# Reading a nanobody's interface with a copper-binding helix bundle

A tyrosine projects from a helix of the target, a four-helix bundle copper-binding protein from Halobacillus, near the strand that ends its chain. The starting nanobody covers this ring, pairing CDR2 with the strand and laying CDR1 and CDR3 against the helices. Every structure and outcome here comes from computation, and none from measurement.

Target, possibly a single domain: MANKSKDILLKKSNLLKECGDAYRYAVEVISKDSPTAEVICRSSAEICQNCAEECVDLESASSSKDPTYDMCLEYASLCEELLNYVHVTDKVKIEKTM

Starting nanobody: QVKLQQSGGGLVQPGGSLRLSCAASESVSSLSAMGWYRQAPGNQRELVATILADGLLVYADSVKGRFTISRDNAKNTVYLQMNNLEPGDTAVYYCNLRVPKGRGDYEDYWGQGTQVTVSS

Co-folded model of the target and the binder:
């Protein structure tokens, strides 16, 4: 297949899915009050940041808005927010919706 | 610019219930958090409850089991059901919308505040 645009869109979709999975894993770990929660939340933020960087590499274009890149970075921010809650778990409770 | 309009609040006896609502003036990102903070006189504003992306709930320990946060995405509205209210819950309650901007940054929007008073 010579259609690079379709291939790039698929790769970006997979990168975004990886960010979501990393976030959900971090949530699972923090909701269990695990002693490894800090390391895992920090690692998940790094995964999301790396996924955002991969989106840039796939574009090769200069300064276009990229919704996938933006969402990967937003997931990284979400993982960092969880990391902040790890540092105050004696004052908050985290749970999933129904 | 997003605006948050709060409703609800008031005076209630200990053991009573109140429901707070907060509507955003426009659609917000599915990754945004919406929630409630409160501030009593002489204290810093503190988290009460918030809904994070993918429907994750965070409650302050002091309200867990008594308060329930919920969100209606179609109406861009967040609700706080407050049951078994205690005098220590007396505060001005603020709706918050937190929009992730990437690289650890956020943009916070605040509602106008509503007084909740729990008194005999």
């Amino acid at each position: 297949m010579a259609n690079k645009s379709k291939d790039i869109l698929l790769k970006k979709s997979n990168l975004l899915k990886e960010c979501g999975d990393a976030y959900r894993y971090a949530v699972e770990v923090i909701s269990k009050d695990s002693p490894t929660a800090e390391v895992i939340c920090r690692s998940s933020a790094e995964i999301c940041q790396n996924c955002a960087e991969e989106c840039v590499d796939l574009e090769s274009a200069s300064s276009s808005k990229d919704p996938t890149y933006d969402m990967c970075l937003e997931y990284a921010s979400l993982c960092e927010e969880l990391l902040n809650y790890v540092h105050v778990t004696d004052k908050v409770k985290i749970e999933k919706t129904m | 610019q997003v605006k948050l309009q709060q409703s609800g609040g008031g005076l209630v006896q200990p053991g009573g219930s109140l429901r707070l609502s907060c509507a955003a003036s426009e659609s917000v990102s599915s990754l945004s958090a919406m929630g409630w903070y409160r501030q009593a006189p002489g204290n810093q504003r503190e988290l009460v409850a918030t809904i994070l992306a993918d429907g994750l709930l965070v409650y302050a320990d002091s309200v867990k089991g008594r308060f329930t946060i919920s969100r209606d995405n179609a109406k861009n509205t967040v609700y706080l059901q407050m049951n078994n209210l205690e005098p220590g819950d007396t505060a001005v309650y603020y709706c918050n919308l937190r929009v992730p901007k990437g690289r650890g940054d956020y943009e916070d929007y605040w509602g106008q505040g509503t007084q909740v008073t729990v008194s005999s």

Residues are numbered sequentially along each chain, without an antibody scheme. Each candidate makes replacements in the nanobody and is compared with the reference, the best design so far.

## The strand and the neighbouring helix

The first candidate carries Y59R, in CDR2, and predicted affinity falls. Both side chains allow the backbone hydrogen bond to target K93. The tyrosine rests against target E95, whereas arginine forms a salt bridge with it. That looks favorable, so the contacts do not explain the decline.

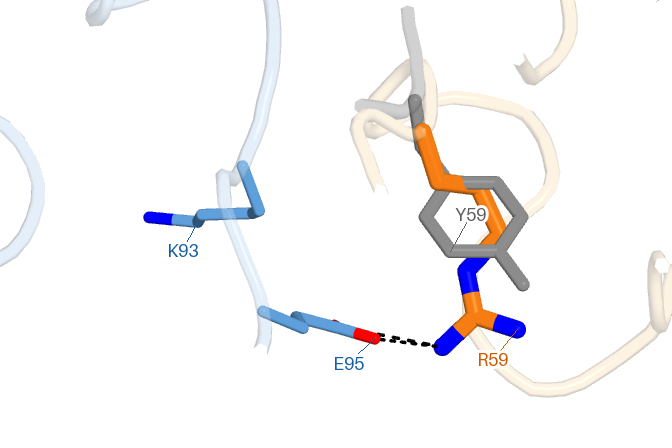
Y59R beside target K93 and E95, with the old side chain gray, the new one orange and target residues blue. Dashes in these pictures mark polar contacts in a single prediction; some don't hold up in repeat predictions, and the text doesn't count them.

With V58E in CDR2 and P100T in CDR3, predicted affinity drops sharply, and the complex cannot be modelled with confidence. V58 normally nestles against that prominent tyrosine, target Y85, along with V92 and I94, while P100 meets target E74. A charge in a hydrophobic cluster is probably costly, though releasing proline's backbone constraint could also matter.

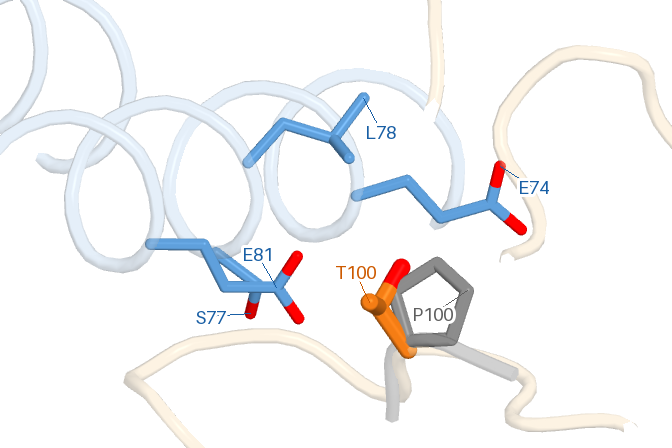
P100T with target E74, S77, L78 and E81.

Combining Y59R with R98Y lowers predicted affinity steeply and leaves the nanobody's position uncertain. R98, in CDR3, makes a salt bridge to target E81 that tyrosine cannot reproduce. Because Y59R alone does less harm, the extra loss points to R98Y, at least in this pairing.

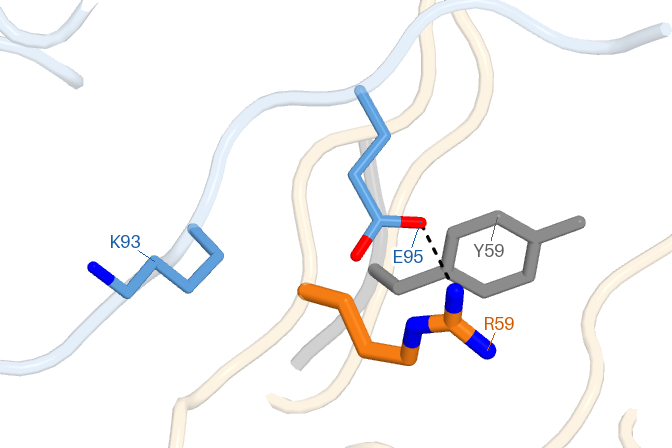
Y59R next to target K93 and E95.

Y59R with the CDR3 replacement D105E also reduces predicted affinity. R59 again pairs with target E95, and either acid at 105 only grazes target S77. The backbone of binder A53 loses its hydrogen bond to target Y23. The longer acid offers no rescue.

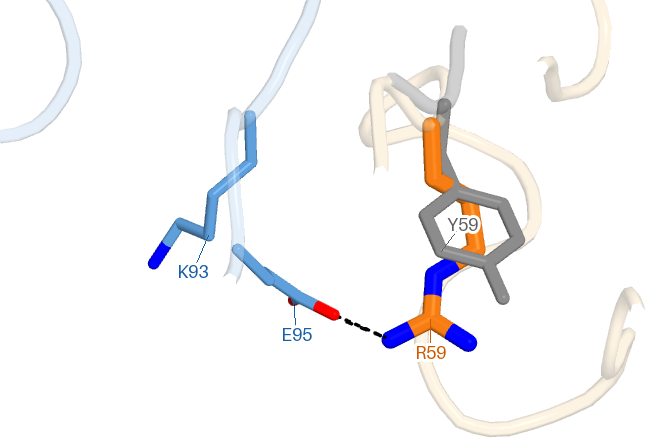
Target K93 and E95 around Y59R.

Next come L57V and R98K, and predicted affinity plunges, with no dependable model of the complex. L57 of CDR2 bonds backbone to backbone with target E95 and leans on E95 and T97. Valine shortens that reach, and lysine keeps the charge of R98 but loses its broad guanidinium group. Either seemingly conservative change could be responsible.

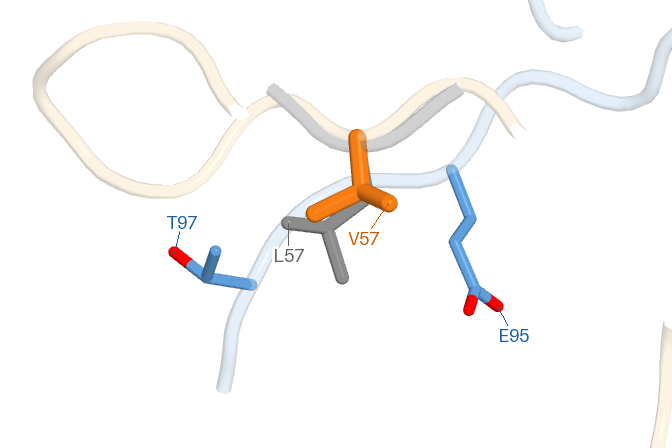
L57V, overlaid on the reference pose, with target E95 and T97.

For L57K with V58D, predicted affinity is far lower and the binding mode is unresolved. Both hydrophobic side chains become charged where CDR2 follows the target strand. Lysine might suit target E95, but aspartate would face Y85, V92 and I94, likely shedding water without gaining a partner.

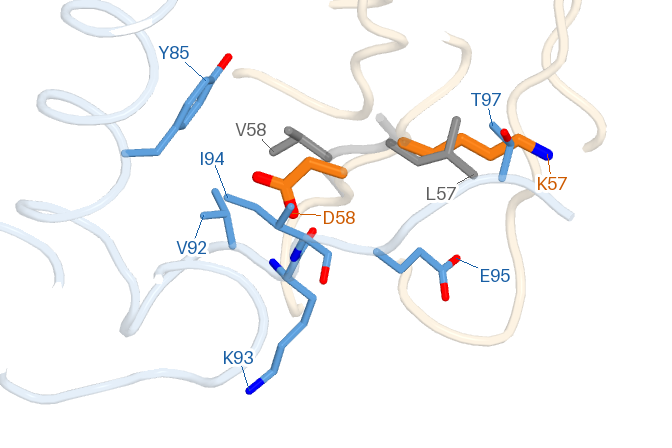
V58D and L57K, overlaid on the reference pose, with target Y85, V92, K93, I94, E95 and T97.

## The helical face under CDR1 and CDR3

A candidate with L31M and Y106K shows a fall in predicted affinity. In CDR1, methionine keeps leucine's contacts with target E74, Y75 and L78 but misses M71. In CDR3, Y106 lies against target S77 and E81 and hydrogen-bonds to the S77 backbone, whereas lysine merely brushes E81. Opposite charges apparently do not make up for the combined losses.

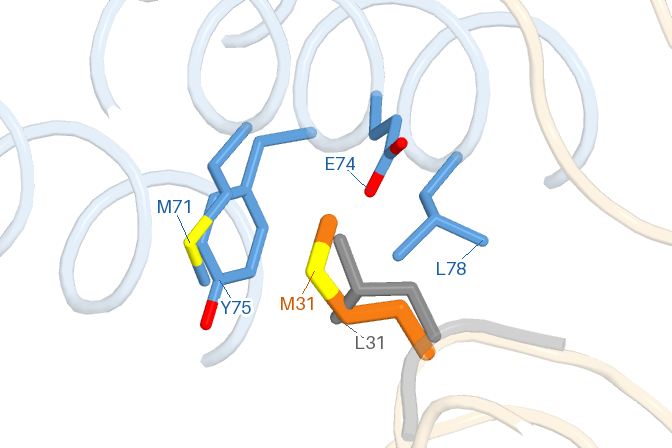
L31M among target M71, E74, Y75 and L78.

G104S, in CDR3, raises predicted affinity and becomes the reference. Glycine's backbone hydrogen bond to target S77 gives way to a serine hydrogen bond with E80. Binder R103 gains packing against target A45 and Q49 and a salt bridge to E46, while Y106 stops packing against S77. This lone replacement earns the credit, perhaps by repositioning its neighbour as well as by adding a hydroxyl.

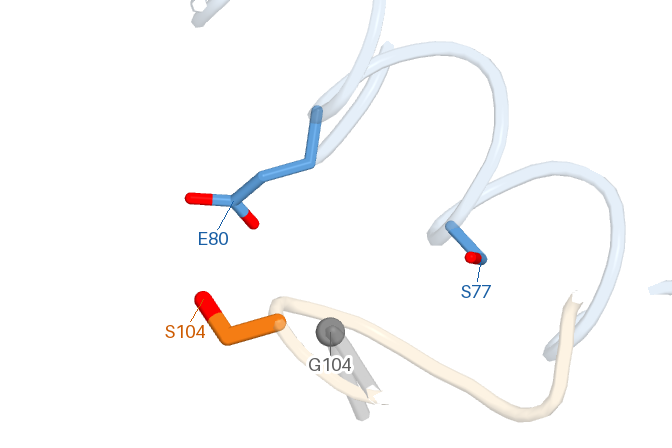
G104S with target S77 and E80.

## CDR2 packing and the charged side chains

L52P and L56G together send predicted affinity far down, and no reliable arrangement emerges. These CDR2 leucines cover hydrophobic target surface, L52 at Y85 and L56 at V27 and I94. Glycine removes a side chain and proline restricts the backbone, so both packing and loop shape may suffer.

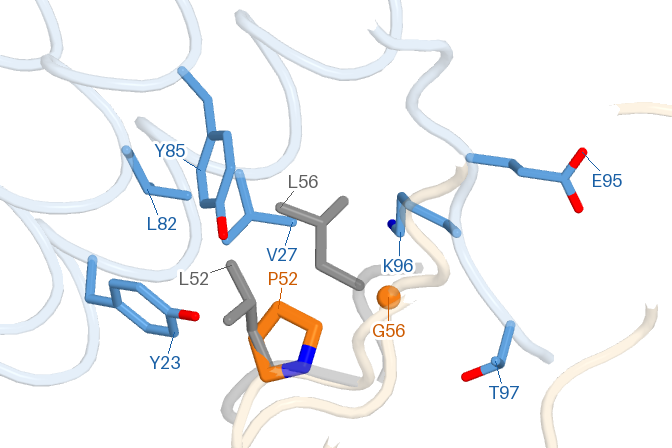
L56G and L52P, overlaid on the reference pose, with target Y23, V27, L82, Y85, E95, K96 and T97.

When L57E accompanies R103I, predicted affinity falls heavily and the placement becomes doubtful. In the reference, R103 lies along target A45, Q49 and A76 and forms salt bridges with E46 and E80, which isoleucine cannot make. Glutamate at 57 would also sit beside target E95, inviting repulsion.

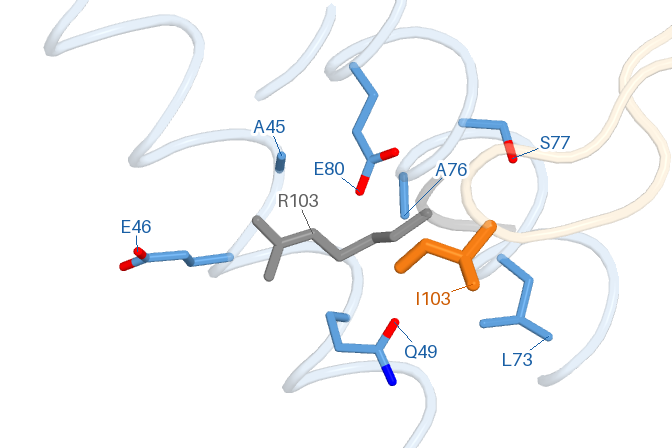
R103I with target A45, E46, Q49, L73, A76, S77 and E80.

The pair R98D and R103H brings a large fall in predicted affinity, without a trustworthy complex. Aspartate turns the attraction to target E81 into likely repulsion, and histidine, shorter and mostly neutral, is a poor substitute near E46 and E80. These acidic helices seem to prefer positive partners.

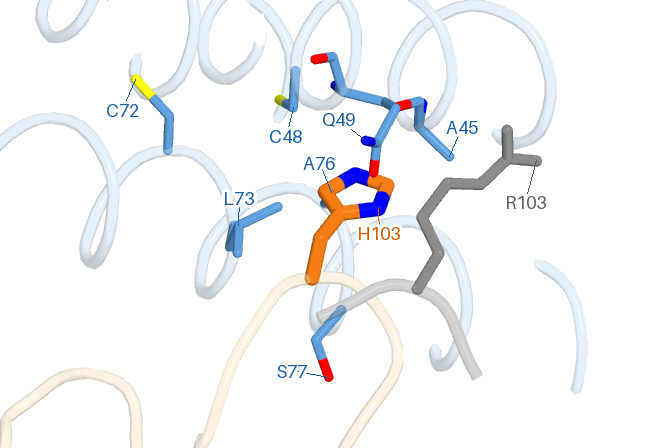
R103H, overlaid on the reference pose, with target A45, C48, Q49, C72, L73, A76 and S77.

With Y59L and G102T, predicted affinity rises, and both enter the reference. L59 keeps the backbone bond to target K93 but no longer packs against E95. In CDR3, T102 preserves glycine's backbone bond to target S77. Binder R103 loses its packing with target Q49, and S104 its bond to E80. These contacts do not account for the gain, and neither replacement can claim it alone.

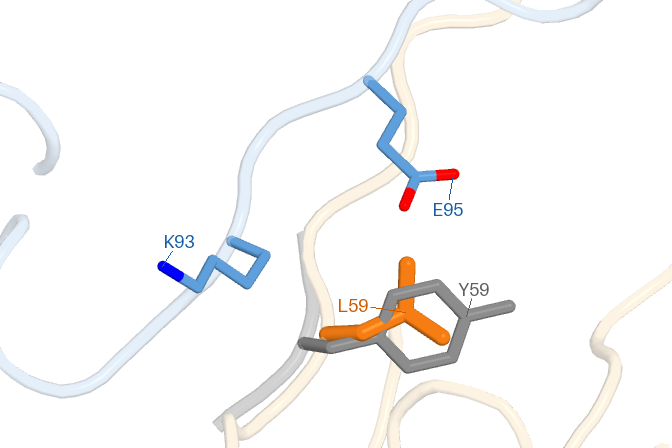
Y59L with target K93 and E95.

## Side-chain fit across the loops

Introducing L31V and D105E cuts predicted affinity severely, leaving the docking in doubt. Valine may be too short to reach target E74, Y75 and L78 as leucine does. D105 now bonds through its backbone to target S77, so it may be more sensitive to replacement than before.

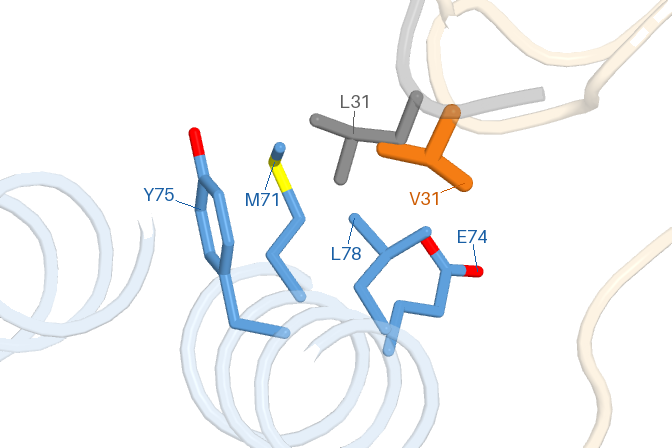
L31V facing target M71, E74, Y75 and L78.

L56K with V58N gives much lower predicted affinity and no convincing placement. L56 currently touches target V27, I94 and K96, while V58 touches Y85 and V92. Lysine would approach a like charge, and asparagine would bring a polar amide to a hydrophobic patch. Every candidate with a polar or charged residue at 58 fares badly, though each carries another replacement.

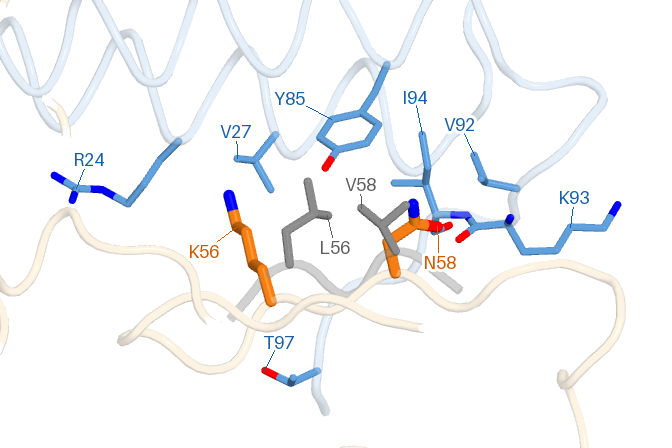
L56K and V58N, overlaid on the reference pose, with target R24, V27, Y85, V92, K93, I94 and T97.

After L57N and K101S, predicted affinity again falls a long way, and the model is unsure where the nanobody sits. K101, in CDR3, only skims target L73, E74 and S77, whereas L57 is seated against E95 and T97. Suspicion therefore falls on losing the leucine, although the effects are not separated.

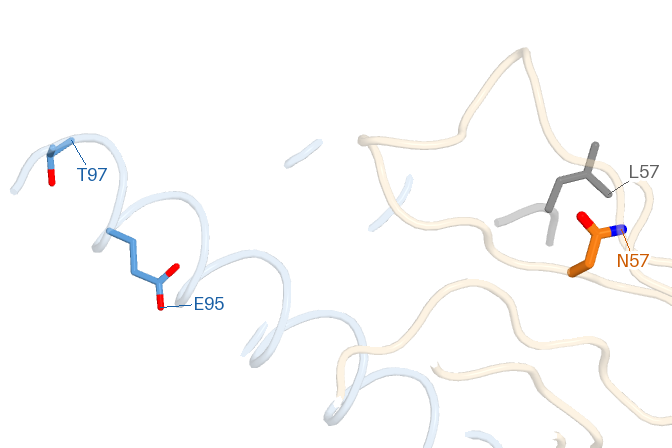
L57N beside target E95 and T97.

Making R98F and P100D produces a steep decline in predicted affinity and an unreliable pose. Phenylalanine forfeits the salt bridge to target E81. Aspartate puts negative charge where proline packs against target E74 and L78, probably a mismatch with both.

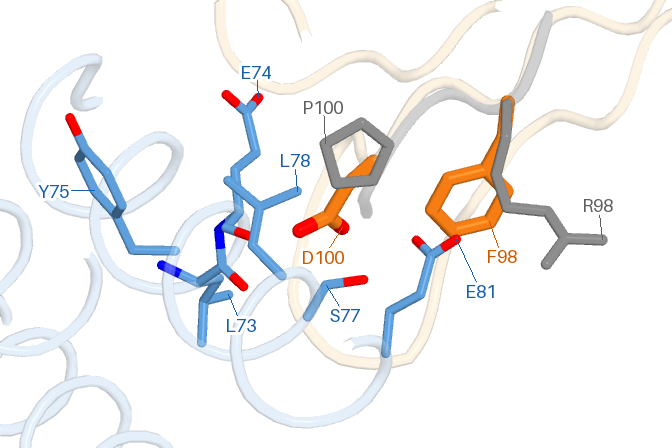
P100D and R98F, overlaid on the reference pose, with target L73, E74, Y75, S77, L78 and E81.

S32V comes with L59Y, restoring the original tyrosine, and predicted affinity climbs, so both are kept. In CDR1, valine packs against target E74, where serine has no lasting contact. Y59 simply maintains the backbone bond to target K93. Binder S29 gains a hydrogen bond to E74, L31 trades target L78 for M71, L52 moves from target Y85 to L78, and D54 stops packing against target R24. A better-seated CDR1 is a plausible cause, but valine is not tested alone.

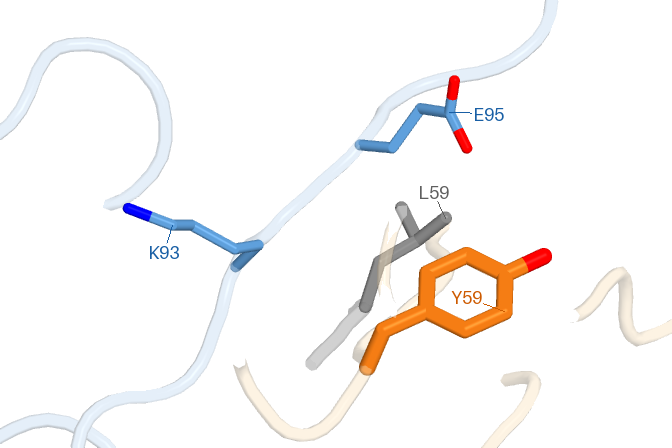
L59Y with target K93 and E95.

## What this target wants

The best design carries S32V, G102T and G104S. Its predicted affinity is far above that of the start, and its interface is modelled with confidence.

Final nanobody: QVKLQQSGGGLVQPGGSLRLSCAASESVSSLVAMGWYRQAPGNQRELVATILADGLLVYADSVKGRFTISRDNAKNTVYLQMNNLEPGDTAVYYCNLRVPKTRSDYEDYWGQGTQVTVSS

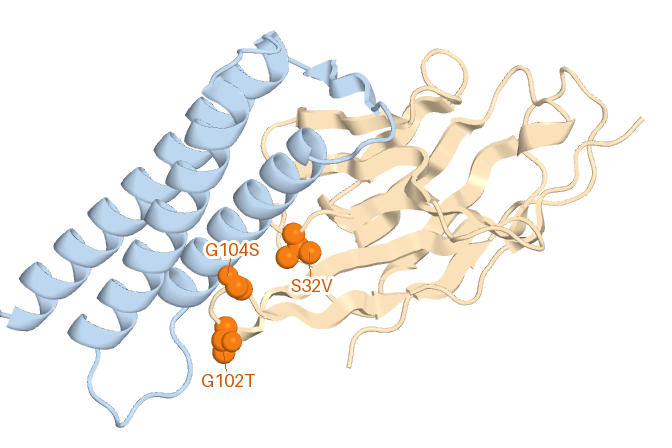
The final complex, with the target pale blue, the nanobody pale orange and side chains that differ from the start as orange spheres.

The predictions favor preserving the backbone pairing of binder G55, L57, Y59 and D61 with target T97, E95, K93 and K91. Hydrophobic side chains suit this stretch: L56 against target V27 and I94, L57 against E95 and T97, and V58 against Y85, V92 and I94. Around it, binder D54, D61 and K64 complement the charges of target R24, K93 and E95.

On the helices, the favored design places L31, V32, L52 and P100 along the surface from target M71 to E81. Its CDR3 offers arginine at 103 and a small hydroxyl side chain at 104. Their partners shift between models: R103 ends at target Q49, N50 and E53, and S104 at Q49. Keeping R98 also looks prudent, although its salt bridge is absent from the final model.

The predictions discourage arginine at 59, polar or charged residues at 56 to 58, shortening L31, and replacing P100, R98 or R103. Apart from Y59R, these cautions rest on paired replacements, so individual blame remains an inference.